A glycine, the one residue with no side chain, sits in a loop at one edge of the binding site on this archaeal VapC9 PIN-like domain-containing protein. Nearby, helices display leucines and isoleucines, bordered by positively charged lysines and an arginine.

The target sequence is: MTQQIIIDACGWVAIIDAGINFEIELEHLLGNFELIVLPEITKELEKLNLKRARKNSLLLDLLAKKSNAIDYISHDLRHTDDIIYDLALNQNLAVLTVDKNLKMRLFKSGIDVIEVVQNNHLKLIEGL

The starting design, a 92-residue minibinder, is: HSNRALLREILEEFLSFLKEEGVSFEDALDFIRTLQKITGSLADLYEFKAEKRGEEVDEDALRALRNMTKEELEELIEEFENDEEYIEEYNN

Modelled complex:
């Protein structure tokens, strides 16, 4: 079985900055997994990338090729956190995020959360 | 006969590719280090480069990259960092 997972923009930055081998750690935590990316997350990463060296834009392009983009219609939802939450509920995705409020919201709704711990590895928090 | 010579050749090709993409020498090395850390191998970079250049993927190269350790990568990077002639060529 393949677990779908979405990583928010700050989650990617945390992984890159910490040098975390996300493929090995996610495989350990989830088994077979598939990365999902939303246009809203891509736009946030592009905004962050414009403030960084050219190496970062190329890195993000390469990482995007490792993800499956989806068109998710989230009527009337504008904030990326709300869109991620709605998608995770409707499609049973796990979410990797460093946002404390989003983590708590996901956890309380029974959604599995992956967090960056001590800036050096990933930890799975199973939803209620 | 060793994967070391093959790996050095592959890394030189990565550096050439990154130069064409407008990446400075220091940033190219940092990019390679970062990618190795976060994905565990440079196989994805090899495939990405091959696609962009319209090149065939060499399975021996992929296998060598997947088997390369962080220590081997760092040793090769140090060779390029100490190669003043290569660095000047890169920056031309």
């Amino acid at each position: 079985m393949t677990q779908q997972i979405i990583i928010d923009a700050c989650g990617w930055v945390a992984i890159i900055d910490a040098g975390i081998n996300f493929e090995i750690e996610l495989e350990h935590l989830l088994g077979n997994f598939e990365l999902i990316v939303l246009p809203e997350i891509t736009k946030e990463l592009e905004k962050l990338n414009l403030k960084r060296a050219r190496k970062n834009s190329l890195l993000l392009d390469l990482l995007a090729k490792k993800s499956n983009a989806i068109d998710y219609i989230s009527h009337d939802l504008r904030h990326t956190d709300d869109i991620i939450y709605d998608l995770a509920l409707n499609q049973n995705l796990a979410v990797l995020t460093v946002d404390k409020n989003l983590k708590m919201r996901l956890f309380k709704s029974g959604i599995d959360v992956i967090e960056v711990v001590q800036n050096n590895h990933l930890k799975l928090i199973e939803g209620l | 006969h060793s994967n070391r010579a093959l790996l050095r050749e592959i890394l030189e090709e990565f550096l050439s590719f990154l130069k064409e993409e407008g990446v400075s020498f220091e940033d190219a090395l940092d990019f390679i280090r970062t990618l190795q850390k976060i994905t565990g191998s440079l196989a994805d970079l090899y495939e990405f480069k091959a696609e962009k250049r319209g090149e065939e993927v060499d399975e021996d190269a992929l296998r060598a990259l997947r088997n390369m350790t962080k220590e081997e990568l760092e040793e090769l990077i140090e060779e390029f960092e100490n190669d003043e002639e290569y660095i000047e060529e890169y920056n031309n």

Nothing here has been measured: every structure and every effect on binding is a model's prediction.

At the start, binder residues F31, L35, I38, L45 and F48 cover the nonpolar surface, while acidic binder side chains form salt bridges with target R54, K55, K65 and K66. Each mutant is built on the running best, initially this design.

## Positions 22, 37, 38 and 44

Binder G22 grazes target R54, K37 rests on target G19, and D44 pairs with target K66. Binder I38 nestles among target I16, G19, I20, L59 and L63, with a backbone hydrogen bond to F22. Are G22A, K37M, I38F and D44S likely to make the binder stickier?

No, it is predicted to be far less sticky. The model cannot place it reliably, so no contacts are available to single out a cause.

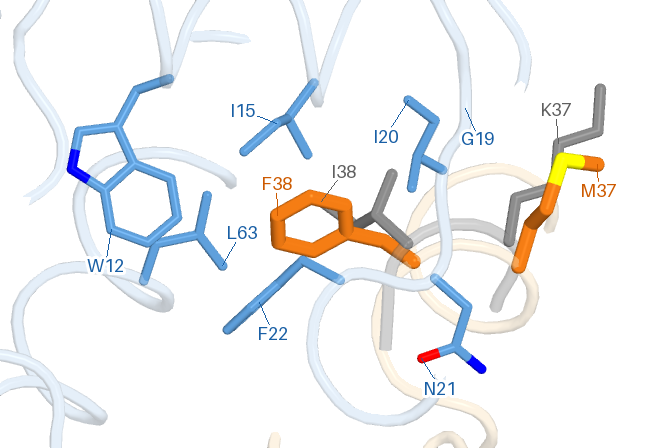
I38F and K37M, with old side chains gray and new ones orange, beside target W12, I15, G19, I20, N21, F22 and L63 in blue. Dashes in these pictures mark polar contacts in a single prediction; the text counts only contacts that most of the models share.

## Positions 38 and 44

I38F enlarges the binder isoleucine beside the target's glycine loop, and D44N neutralizes the partner of target K66. Should we worry about binding?

Yes, it is predicted to worsen greatly, again with no dependable pose. Both mutants so far put a ring at 38 and remove the charge at 44, so crowding, a lost salt bridge or both may be responsible.

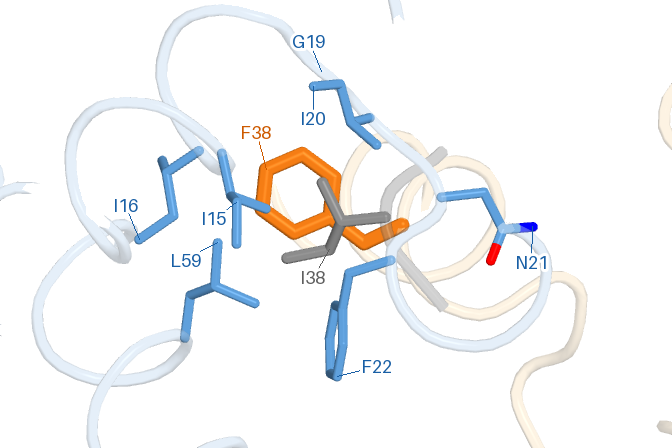
I38F near target I15, I16, G19, I20, N21, F22 and L59.

## Positions 37, 38, 48 and 74

K37R and I38V alter the binder residues against target G19, F48Y adds a hydroxyl to the ring on target L62 and K65, and E74D lies off the interface. How does this mutant fare?

It fares worse in the prediction. V38 keeps target G19, I20 and L63 but loses I16 and L59, R37 only brushes the loop, and Y48 keeps the old ring's partners. No single mutation can be blamed.

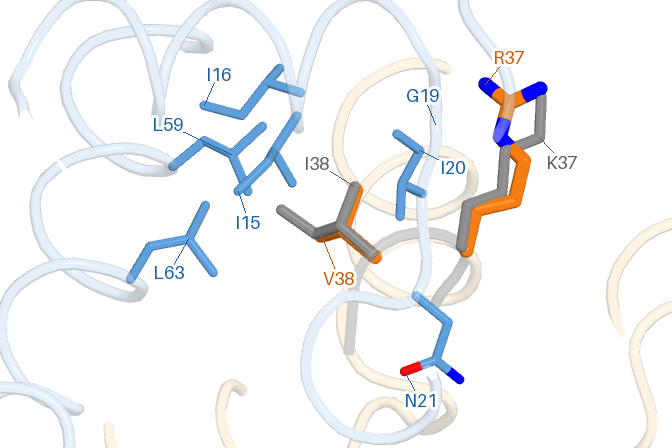
I38V and K37R near target I16, G19, I20, N21, L59 and L63.

## Positions 31, 44 and 51

Binder F31 lies across target K55, L58 and L59, while binder D44 and E51 pair with target K66 and K65. Do F31I, D44E and E51Q give a tighter or a looser binder?

Much looser, the model predicts, and it finds no convincing complex. Losing a broad ring and a negative charge could weaken packing and attraction together.

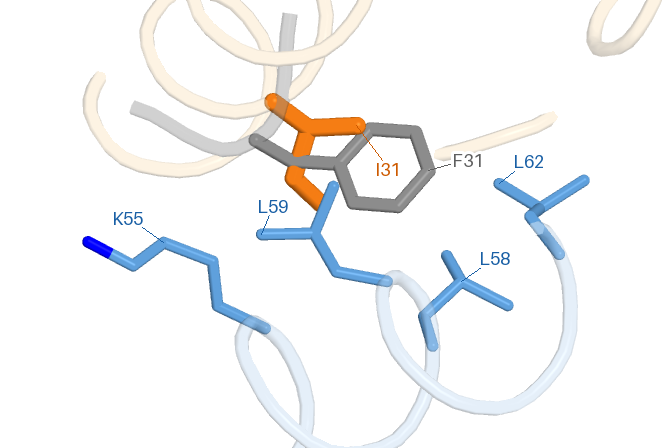
F31I beside target K55, L58, L59 and L62.

## Positions 15, 38 and 48

Binder L15 has no lasting target contact, I38 sits by the target's glycine loop, and F48 covers target L62 and K65. Do L15F, I38V and F48Y improve binding?

Yes, predicted binding improves, and this becomes the running best. V38 again loses target I16 and L59, but Y48 now reaches target L58, and binder F31 and T34 gain target L62 and L59, respectively. F15 stays off the interface.

I38V and F48Y also appear in the weaker mutant with K37R and E74D, so the difference lies in adding L15F, omitting those two, or both. Perhaps F15 supports the binder's helices from within.

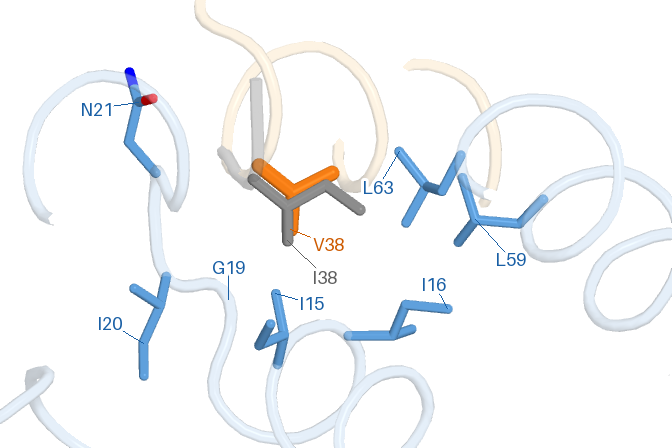
I38V near target I16, G19, I20, L59 and L63.

## Positions 17 and 27

Binder F17 has no steady partner on the target, whereas D27 forms a salt bridge with target K55. Are F17Y and D27A likely to make the binder stickier?

No, it is expected to be less sticky. Y17 skims target L58, and A27 still touches target K55 but cannot pair with its charge. The missing salt bridge is the likeliest cause, though it is not tested alone.

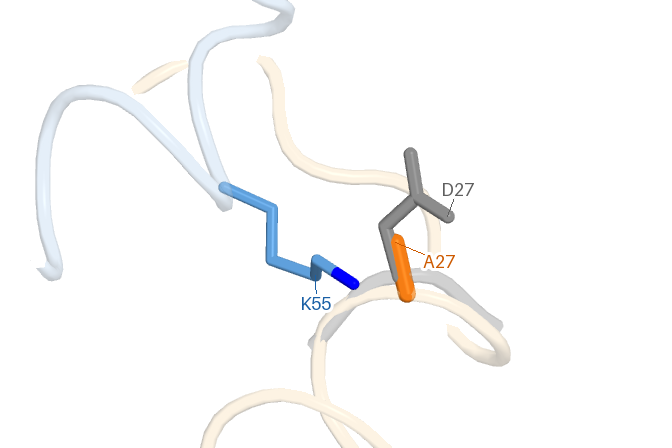
D27A beside target K55.

## Positions 32 and 87

I32F and I87V change isoleucines in the binder's second and sixth helices, neither in regular contact with the target. Is there cause for concern?

No, they are predicted to enhance binding, and both join the running best. The new side chains also stay off the target, yet binder D30 now leans on target K55, L45 on target L62, and Y48 hydrogen-bonds to target R54. Repacking within the binder may adjust how its interface sits.

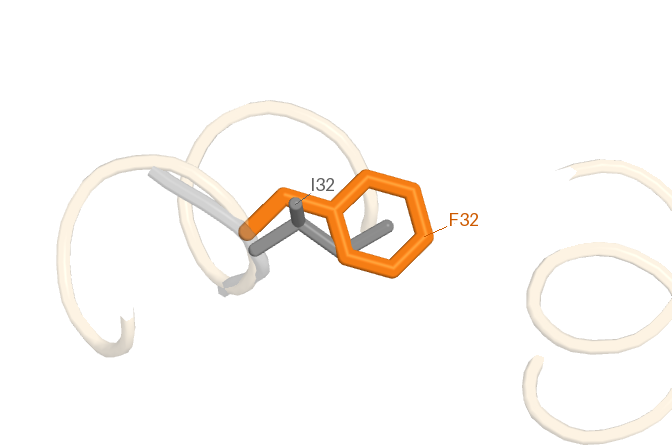
I32F, with no target residue near enough to draw.

## Positions 16, 47, 49 and 84

S16A, E47I, K49M and E84P all replace polar binder residues that lack lasting target contacts. How does this mutant compare with the running best?

It is predicted to fare better, and all four are carried forward. The contacts do not explain why: the new residues gain none, binder V23 leaves target K55, and Y48 loses its hydrogen bond to target R54. A steadier fold is one possibility, since alanine favors helices and proline restricts the backbone.

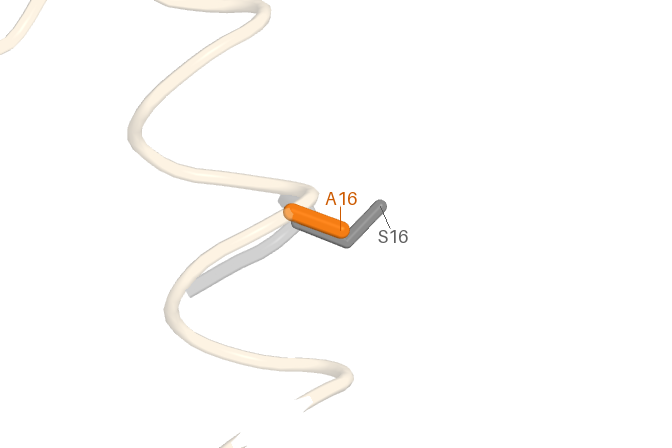
S16A, with no target residue near enough to draw.

## Positions 37, 44 and 48

Binder K37 touches target G19, D44 pairs with target K66, and Y48 spans target L58, L62 and K65. With K37M, D44V and Y48F, is binding tighter or looser?

Looser, by the model's estimate. M37 and F48 keep the same partners, while V44 trades the salt bridge for contact with target L62. That trade may be the cost, since valine cannot balance a lysine's charge.

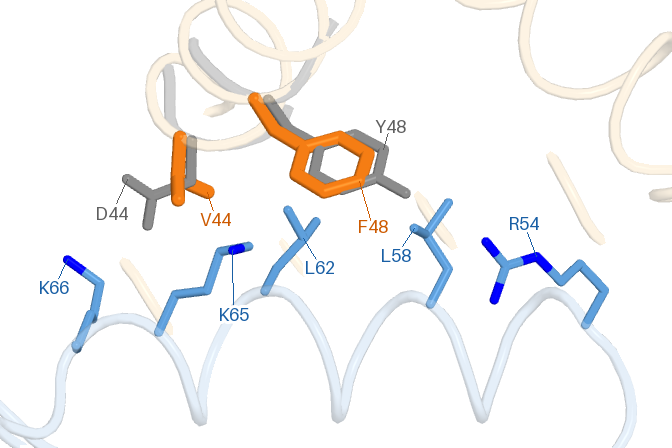
Y48F and D44V near target R54, L58, L62, K65 and K66.

## Positions 27, 35 and 45

Binder D27 pairs with target K55, L35 lies on target L59 and L62, and L45 also meets that L62. Do D27P, L35H and L45F make a stronger binder or a weaker one?

A far weaker one is predicted, with no trustworthy pose. Each mutation is a suspect: proline removes a charge and may distort the helix, histidine brings polarity to a greasy patch, and phenylalanine may crowd it.

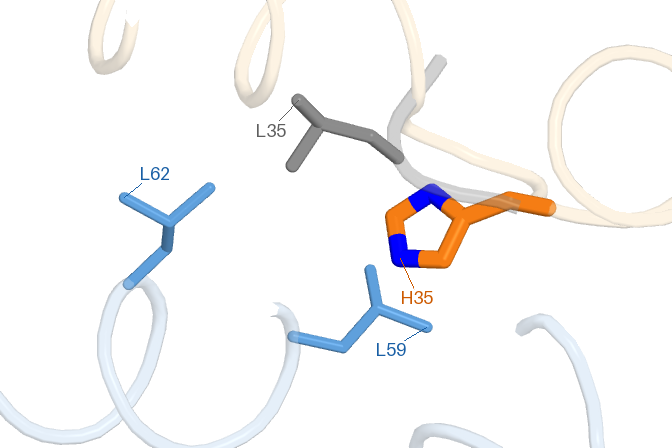
L35H, overlaid on the earlier design's pose, beside target L59 and L62.

## Positions 21, 35, 38 and 40

Binder E21 pairs with target R54, L35 covers target L59 and L62, V38 meets target G19, I20 and L63, and G40 grazes target N21. Do E21Q, L35F, V38I and G40W improve binding?

No, computed binding is much worse. Q21 loses the salt bridge and binder K37 leaves target G19, although F35 keeps its leucine partners, I38 reaches target I16 and F22, and W40 touches target E23. The added bulk apparently fails to offset those losses, and may itself strain the fit.

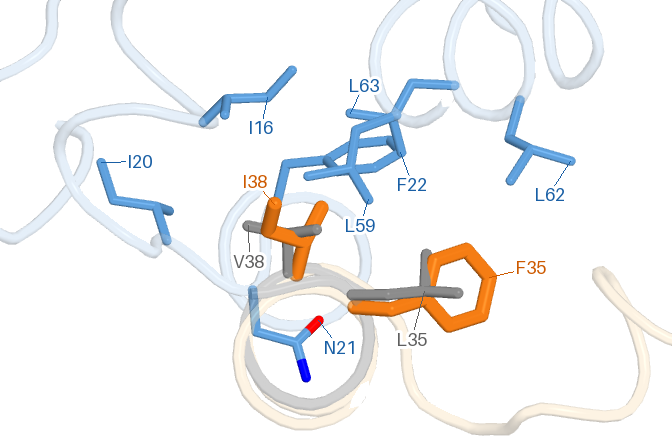
V38I and L35F near target I16, I20, F22, L59, L62 and L63.

## Positions 21, 31 and 70

Binder E21 bridges to target R54, F31 spans target K55, L58, L59 and L62, and K70 is off the interface. Are E21N, F31L and K70E likely to make the binder stickier?

No, the prediction is far less sticky. N21 scarcely reaches target R54, and L31 retains only target L59. Binder D27 also loses its salt bridge, and V38 leaves target L63. Leucine seems too small to replace the ring, though the charge changes may contribute.

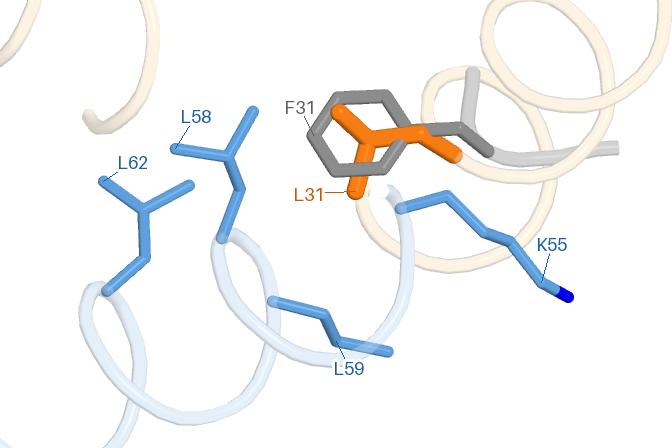
F31L beside target K55, L58, L59 and L62.

## Positions 21 and 31

E21D shortens the binder acid paired with target R54, and F31S puts serine in place of the ring on the target's leucines. Should this worry us?

Yes, binding is predicted to fall sharply. D21 makes a backbone hydrogen bond to target R54 instead of a salt bridge, S31 only brushes target K55 and L59, and binder D27 again loses its salt bridge. Binder Y48 gains a hydrogen bond to target D61, apparently too little compensation. The ring at 31 may both cover the leucines and help position target K55.

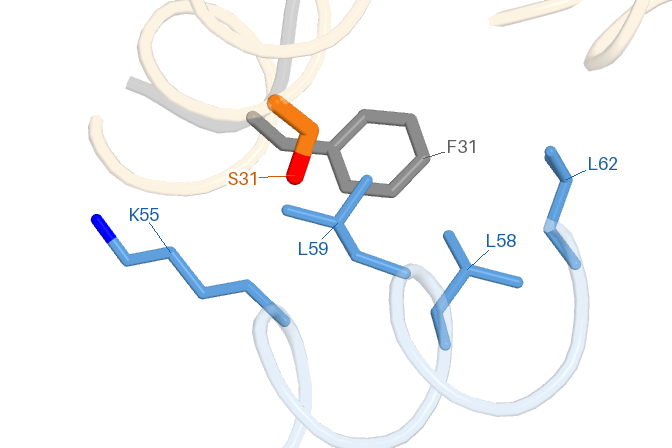
F31S beside target K55, L58, L59 and L62.

## Positions 23, 40, 48 and 51

In the binder's loops, V23 rests on target R54 and G40 skims target N21. Binder Y48 covers target L58, L62 and K65, and E51 pairs with that lysine. How does a mutant with V23Q, G40P, Y48H and E51F fare?

Far worse in the model, which settles on no clear pose. Reduced nonpolar packing, a stiffened loop and a lost charge are all plausible causes.

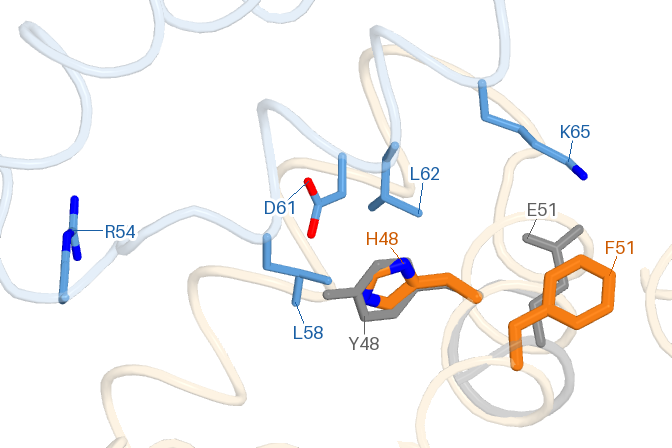
Y48H and E51F near target R54, L58, D61, L62 and K65.

## Positions 14 and 50

Binder F14 and A50, in the first and third helices, make no sustained contact with the target. Do F14L and A50K tighten or loosen binding?

They are predicted to loosen it. Neither new residue engages the target, and binder V23 even regains target K55, so the contacts offer no explanation. Leucine might underfill the binder's core, or the added lysine might be unwelcome facing a positive site.

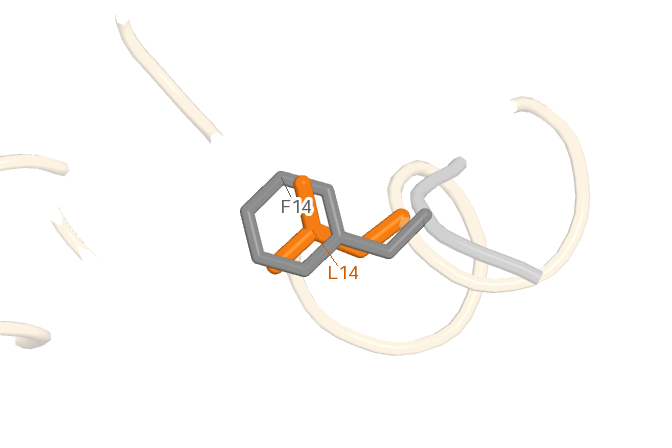
F14L, with no target residue near enough to draw.

## Positions 27, 31, 44 and 45

Binder D27 and D44 pair with target K55 and K66, while binder F31 and L45 lie on the target's leucines. Which better describes a mutant with D27N, F31L, D44L and L45P: stronger or weaker?

Much weaker, according to the prediction, and no reliable complex emerges. Removing acids, shrinking the ring and putting proline in a helix could each contribute.

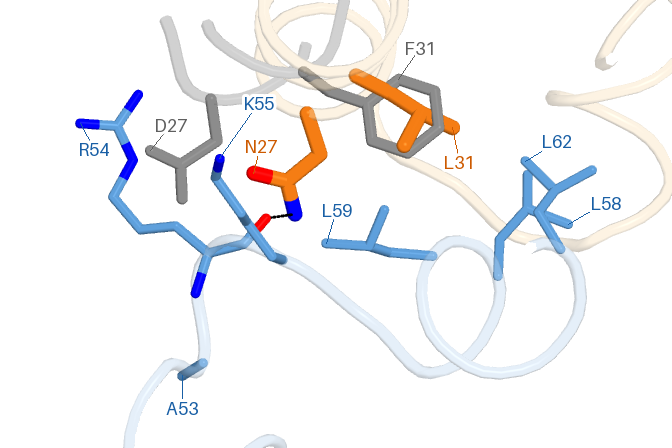
F31L and D27N near target R54, K55, L58, L59 and L62.

## Positions 18, 38 and 44

Binder L18 just reaches target L58, V38 sits against target G19, I20 and L63, and D44 pairs with target K66. Do L18F, V38M and D44G improve binding?

No, modelled binding is far worse. F18 settles onto target L58 and M38 adds target I15 and I16, but G44 loses the salt bridge and binder D30 no longer leans on target K55. Glycine may also loosen its helix, and the larger side chains need not fit better just because they touch more.

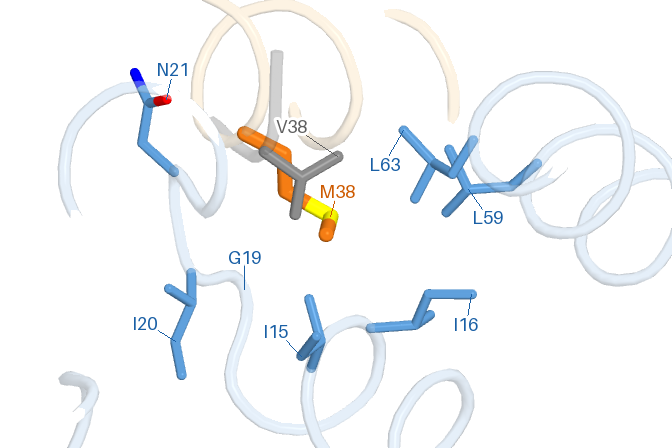
V38M near target I15, I16, G19, I20, L59 and L63.

## What the target wants

The best design overall carries L15F, S16A, I32F, I38V, E47I, F48Y, K49M, E84P and I87V. It is predicted to bind far better than the start, with a confidently modelled interface.

Its sequence is: HSNRALLREILEEFFAFLKEEGVSFEDALDFFRTLQKVTGSLADLYIYMAEKRGEEVDEDALRALRNMTKEELEELIEEFENDPEYVEEYNN

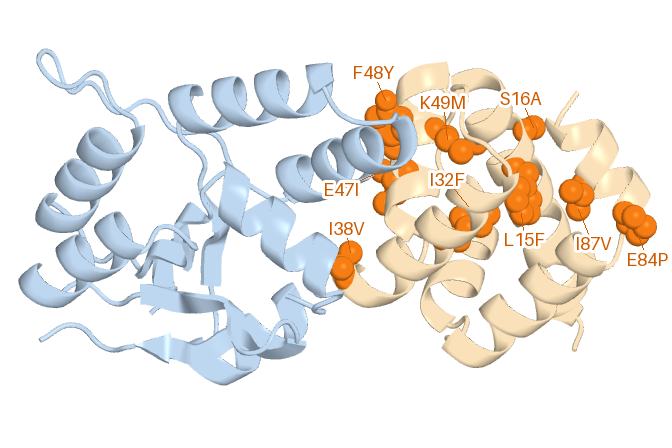
The final complex, with the target pale blue, the binder pale orange and side chains that differ from the start as orange spheres.

So what do the predictions favor? At the center, they favor nonpolar cover for target L58, L59 and L62: aromatic rings at binder 31 and 48 and leucines at 35 and 45, supported by T34. Beside target G19, I20 and L63, a compact branched residue at binder 38 appears to suit, valine in the best design. Around this patch, they favor acids: binder E21 for target R54, D27 and D30 for target K55, E51 for target K65, and D44 for target K66. Positions off the interface deserve attention too, since every predicted gain includes a mutation there.

The warnings come from combined mutations, so each is tentative. The predictions argue against removing those acids, shrinking binder F31, placing phenylalanine or methionine at 38, setting histidine against the target's leucines, and putting proline or glycine into the contacting helices.